# Designing a minibinder for a Nitrospinaceae metal-binding protein

The target is a metal-binding protein from Nitrospinaceae, or possibly one domain of it: MISETANVKHLPTERVSSSQMIQEAEALGSARAKVIPVHEITLGHWVRLRCQFGCSFFNQRHTCPTFTPTSDEMGDILLSYRRAMMVEASNSADVHALVLCLESRLREKGFFKAFGMGALPCDLCEVCTIESNCKYPDRARPTLQACGIDVSQTLLNIGWDFAVKFQPCTEGHTIGMVLLD

The starting minibinder is: PSRRERDRAARLLAGRLFRRLRAVSRAPDPDRDEIRELIDALRRIYRDFGVDDFIDEYLQSYLR

Modelled complex:
Amino acid sequence: MISETANVKHLPTERVSSSQMIQEAEALGSARAKVIPVHEITLGHWVRLRCQFGCSFFNQRHTCPTFTPTSDEMGDILLSYRRAMMVEASNSADVHALVLCLESRLREKGFFKAFGMGALPCDLCEVCTIESNCKYPDRARPTLQACGIDVSQTLLNIGWDFAVKFQPCTEGHTIGMVLLD
Amino acid sequence: PSRRERDRAARLLAGRLFRRLRAVSRAPDPDRDEIRELIDALRRIYRDFGVDDFIDEYLQSYLR
Repeated sequence: MISETANVKHLPTERVSSSQMIQEAEALGSARAKVIPVHEITLGHWVRLRCQFGCSFFNQRHTCPTFTPTSDEMGDILLSYRRAMMVEASNSADVHALVLCLESRLREKGFFKAFGMGALPCDLCEVCTIESNCKYPDRARPTLQACGIDVSQTLLNIGWDFAVKFQPCTEGHTIGMVLLD
Repeated sequence: PSRRERDRAARLLAGRLFRRLRAVSRAPDPDRDEIRELIDALRRIYRDFGVDDFIDEYLQSYLR
């Protein structure tokens, strides 16, 4: 049996330091960034209630429920990851653009499954084609809430003070995440 | 148990250990011995994940 050595697990991405990734995020417009273990991410079944009964985009965007992973499905997805990077956009930065650019840059550095998640419902199309596949799957990204992530609790877990705790997605909070490796 | 079941169990345990670590470290008079035990347990779990340098650096903040 071929041993699953630490070499395979370590080679592509472990040597990229948190400081290097944080510097990249700040250069792209983040007010702050932090690399965290995925076990600091809190999932909650209750989060769906805010989307379903607190947002007009429910079932109207591929990037929103019910087209996105449930909390349970997101828990299974997170089994494939070890680290994530949290970002807070500056006042002038677009969180969606920020996480997409970071995702691309990290893939160039060997993070082959890097995946960005944003804060706002998708606006790539005037009317989303929810009856068919997304027109722009390479650029459309789900929101954190749409994937069942309890953003407020996750920020508390990692020691970030975040004053707005019950903001619907459409009110433009500035938190994004990039799943790393 | 299967590899997937073992991985899920380890990740659930890691989540519980992080929750306890946050609670102990943020208490008014943190029990530093318990903090070290929690950190050691998390390091053991993370050896199987292959991000040893990252997790060691991340956990150091709880000892300060």

Every structure and change in binding described here is a computed prediction, not a measurement.

1. Q: What happens with tyrosine in place of the binder's Arg8 and valine in place of its Phe54? A: Predicted affinity decreases sharply, and the mutant has no reliable bound position. Arg8 originally forms a salt bridge with target Asp76 and rests on Leu79, while Phe54 covers target Val35, Ile36, Pro37 and Arg83. Losing the charge or shrinking the hydrophobic side chain could each hurt, and their effects cannot be separated.

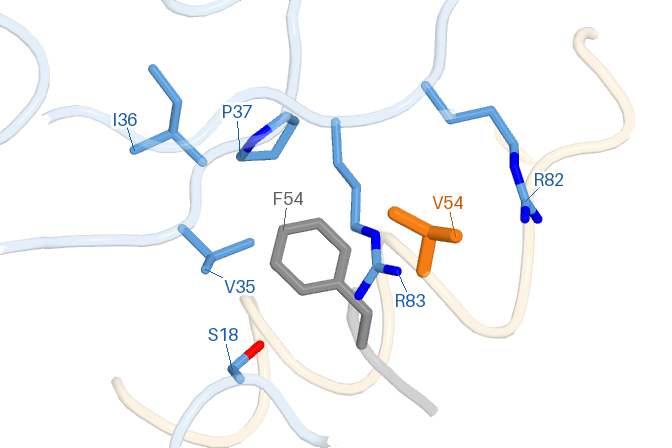
Valine in place of Phe54 near target Val35, Ile36, Pro37 and Arg83, with the old side chain gray, the new one orange and the target blue. Dashes in these pictures mark polar contacts in a single prediction; the discussion ignores those that don't recur across predictions.

2. Q: How does the binder fare with asparagine in place of Ala14 and threonine in place of Gly15? A: It comes out behind in the prediction. In the first helix, Asn14 keeps alanine's contact with target His39 and adds a hydrogen bond, while position 15 only grazes that histidine either way. Binder Arg11 stops packing against His39, so the larger pair may crowd this spot.

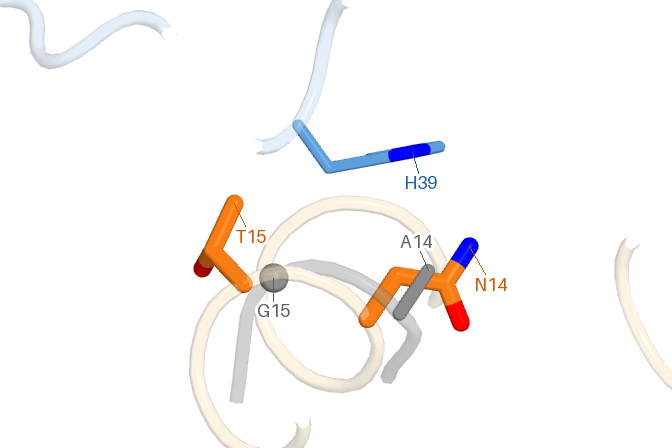
Asparagine and threonine in place of Ala14 and Gly15, beside target His39.

3. Q: What does methionine in place of the binder's Arg11 do? A: Predicted affinity increases, making this the best design so far. Arginine lies against target His39 and Leu79 and hydrogen-bonds to the backbone of Leu79 and Tyr81. Methionine gives up those bonds but keeps the packing, reaches target Arg82 and bonds to His39 through its own backbone. A neutral side chain may sit more comfortably near the positive Arg82.

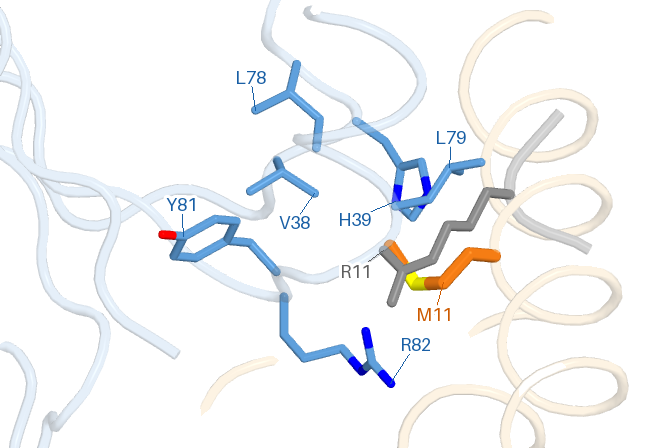
Methionine in place of Arg11, among target His39, Leu79, Tyr81 and Arg82.

4. Q: With Met11 carried forward, what about glutamine in place of Arg26? A: This mutant falls behind in the prediction. At the end of the binder's first helix, Arg26 leans on target Asn157 and hydrogen-bonds to its backbone. Glutamine makes no lasting contact, probably because it is too short.

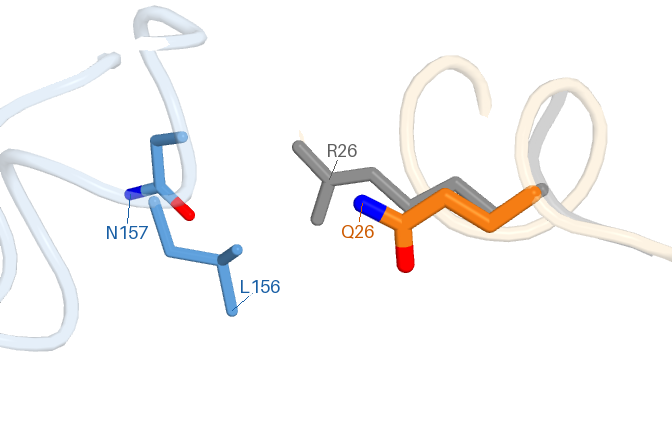
Glutamine in place of Arg26, near target Leu156 and Asn157.

5. Q: What follows from glutamate in place of Arg4 and glutamine in place of Met11? A: The pair comes out ahead in the prediction, and both substitutions join the best design so far. Binder position 4 has no stable target contact just before or after the change. Gln11 hydrogen-bonds to target His39 through both side chain and backbone, and restores the bonds to the backbone of Leu79 and Tyr81. A neutral amide seems well suited here, although neither substitution is tested alone.

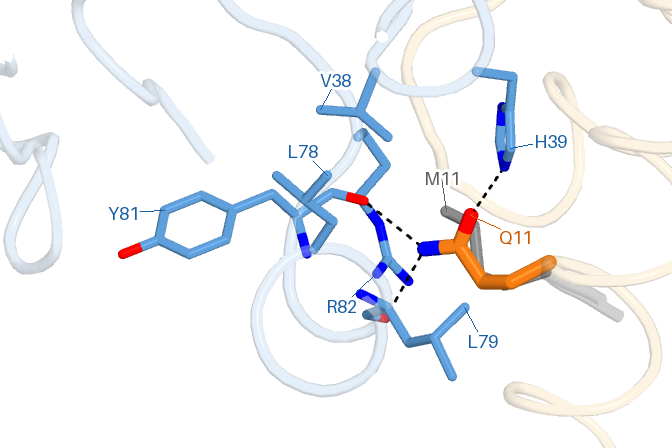
Glutamine in place of Met11, with target His39, Leu79, Tyr81 and Arg82.

6. Q: What is the effect of aspartate in place of the binder's Tyr58? A: Predicted affinity decreases steeply, and no bound arrangement can be modelled with confidence. From the third helix, tyrosine spans target Ile36, Pro37 and Glu40 and hydrogen-bonds to Glu40. Aspartate lacks the ring and would bring a negative charge near that glutamate, both plausible costs.

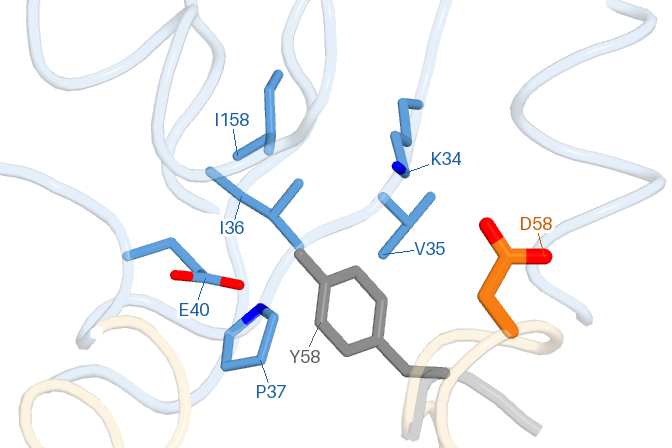
Aspartate in place of Tyr58, overlaid on the earlier design's pose near target Ile36, Pro37 and Glu40.

7. Q: And phenylalanine in place of both Tyr58 and Tyr62? A: The mutant comes out far behind in the prediction. Both binder tyrosines hydrogen-bond to target Glu40, and removing their hydroxyls removes both bonds. Phe58 still touches target Pro37 and Glu40 but leaves Ile36, while Phe62 has no persistent contact. Rings alone appear insufficient, though either hydroxyl could be the more important one.

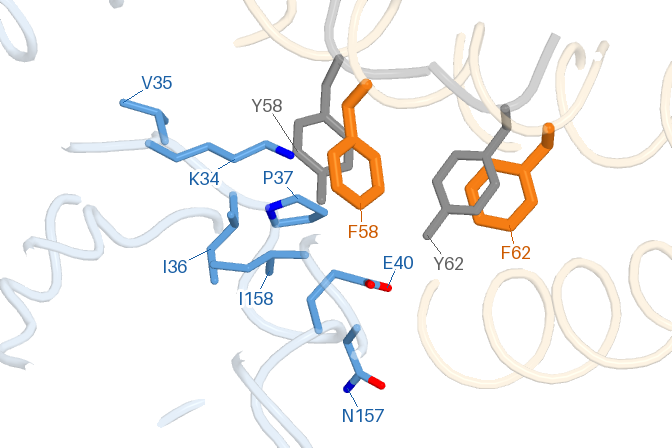
Phenylalanine in place of Tyr58 and Tyr62, around target Ile36, Pro37 and Glu40.

8. Q: How does lysine in place of the binder's Gln11 compare? A: Predicted affinity decreases. Lysine keeps the contacts with target Leu79 and the bond from its own backbone to His39, but loses the side-chain bond to His39 and the bond to Tyr81's backbone. Binder Asp7 also loses its salt bridge with target Arg82. Together with the arginine result, this suggests that a positive charge suits position 11 poorly.

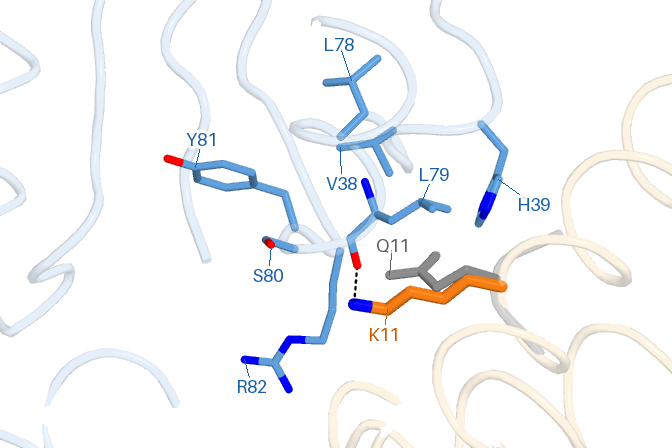
Lysine in place of Gln11, near target His39, Leu79, Tyr81 and Arg82.

9. Q: What does glutamine in place of Ser61 change? A: Predicted affinity stays about level, and the substitution is not kept. This serine in the binder's third helix has no regular target partner. Glutamine just brushes target Lys34, apparently too lightly to matter.

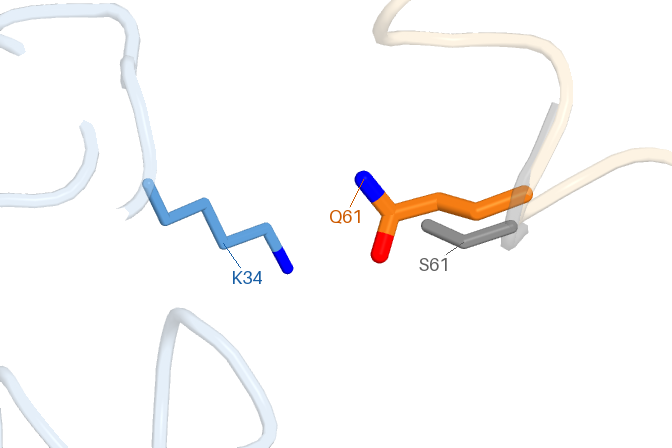
Glutamine in place of Ser61, near target Lys34.

10. Q: How does the mutant with valine in place of Ile55 do? A: It comes out behind in the prediction. Binder Ile55 makes only glancing contact with target Pro37, and the shorter valine loses it. So small a change hardly explains the result; isoleucine may also help support the third helix.

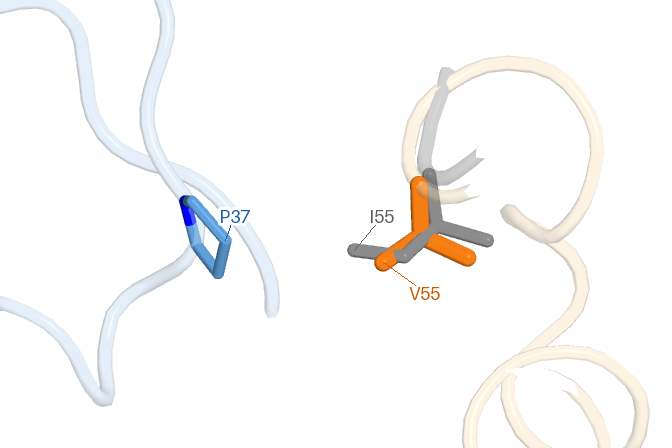
Valine in place of Ile55, near target Pro37.

11. Q: What about leucine in place of the binder's Val51? A: Predicted affinity increases, and Leu51 becomes part of the best design so far. At the start of the third helix, valine touches only target Arg83, whereas leucine reaches Glu14, Arg82 and Arg83. These charged residues have nonpolar stretches in their side chains, which the longer leucine probably covers better.

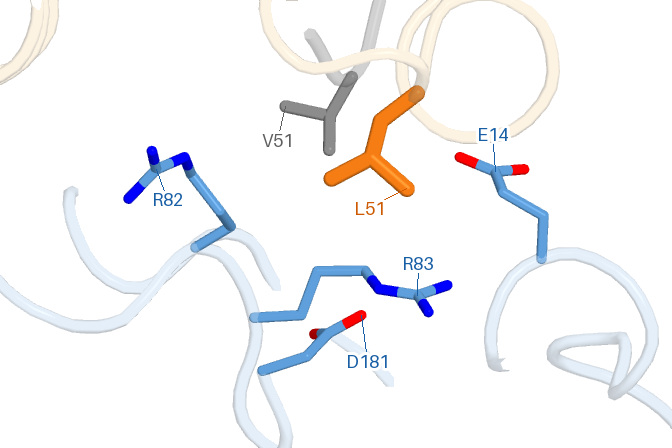
Leucine in place of Val51, among target Glu14, Arg82 and Arg83.

12. Q: What happens with leucine in place of the binder's Phe18? A: The mutant ends up behind in the prediction. Leucine touches the same target residues as phenylalanine: Pro37, His39 and Glu40. However, binder Ala14 and Arg22 lose their contacts with His39, and Tyr62 loses its bond to Glu40. The broad ring may hold the surrounding interface in position.

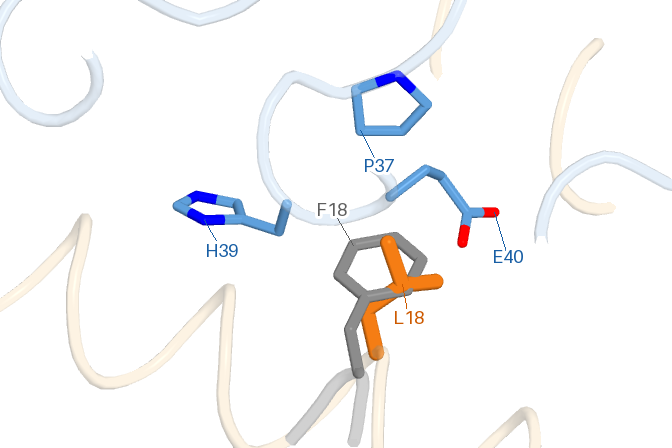
Leucine in place of Phe18, against target Pro37, His39 and Glu40.

13. Q: What comes of lysine in place of Arg22 and histidine in place of Phe54? A: There is a large decrease in predicted affinity. Binder Lys22 retains the salt bridge with target Glu40 but loses arginine's hydrogen bonds to Asn157 and the His39 backbone. Binder His54 bonds to target Ser18 and still touches Val35 and Arg83, but leaves Ile36 and Pro37. Either the thinner bonding network or the reduced hydrophobic packing could be responsible.

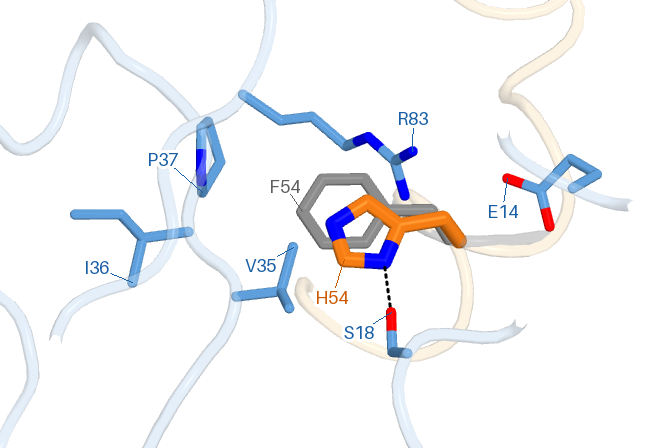
Histidine in place of Phe54, near target Ser18, Val35, Ile36, Pro37 and Arg83.

14. Q: What does glycine in place of Asp33 do? A: The prediction is essentially unchanged, so aspartate stays. Neither residue engages the target from this position in the binder's second helix.

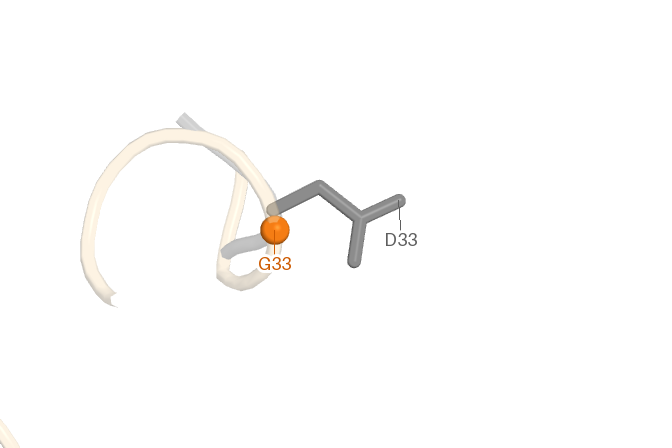
Glycine in place of Asp33, with no target residue close enough to draw.

15. Q: How does asparagine in place of the binder's Tyr58 fare? A: It comes out far behind in the prediction. Asparagine trades tyrosine's contacts with target Ile36, Pro37 and Glu40 for hydrogen bonds to Lys34 and the Ile158 backbone. The binder shifts, and its Gln11 and Ala14 lose contacts with target His39. Since asparagine is neutral, charge is unlikely to be the whole explanation for the aspartate result.

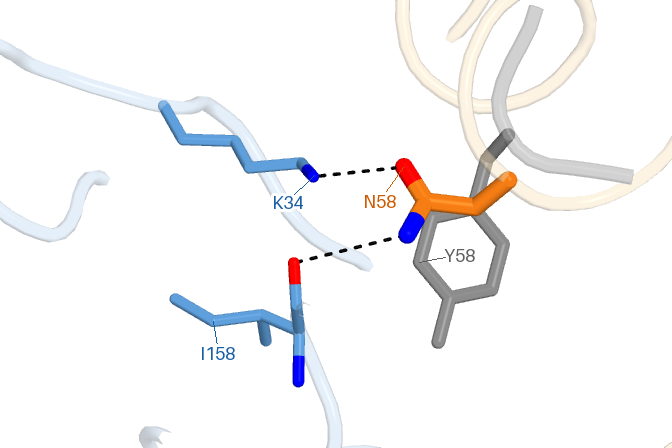
Asparagine in place of Tyr58 near target Lys34 and Ile158, with the old binder overlaid on the new pose.

The best design overall is mutant 11, with glutamate in place of Arg4, glutamine in place of Arg11 and leucine in place of Val51. Its interface is modelled confidently, and its predicted affinity is far above the starting design's.

Its sequence is: PSREERDRAAQLLAGRLFRRLRAVSRAPDPDRDEIRELIDALRRIYRDFGLDDFIDEYLQSYLR

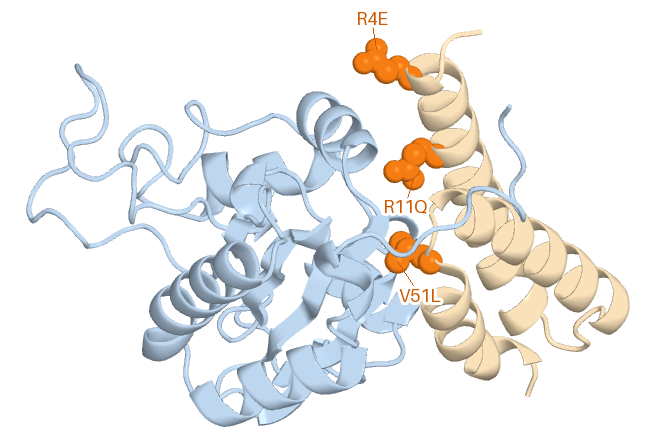
The final complex, with the target pale blue, the binder pale orange and the side chains that differ from the start as orange spheres.

So what does this target want? The predictions favor aromatic binder residues around target Val35 to Glu40: phenylalanine at 18, tyrosine at 58 and, on evidence from paired substitutions, phenylalanine at 54 and tyrosine at 62. Target Glu40 takes hydrogen bonds from both tyrosines and a salt bridge from binder Arg22, which also reaches Asn157 alongside binder Arg26. Binder position 11 does best with a neutral hydrogen-bonding glutamine between target His39, Leu79 and Tyr81. Position 51 prefers leucine's reach toward target Glu14, Arg82 and Arg83, and position 55 prefers isoleucine to valine.

The predictions argue against small polar residues at binder position 58, positive charge at 11, shortening Arg26 and enlarging 14 and 15 together. The substitutions tried at 33 and 61, which have little or no target contact, make no appreciable difference.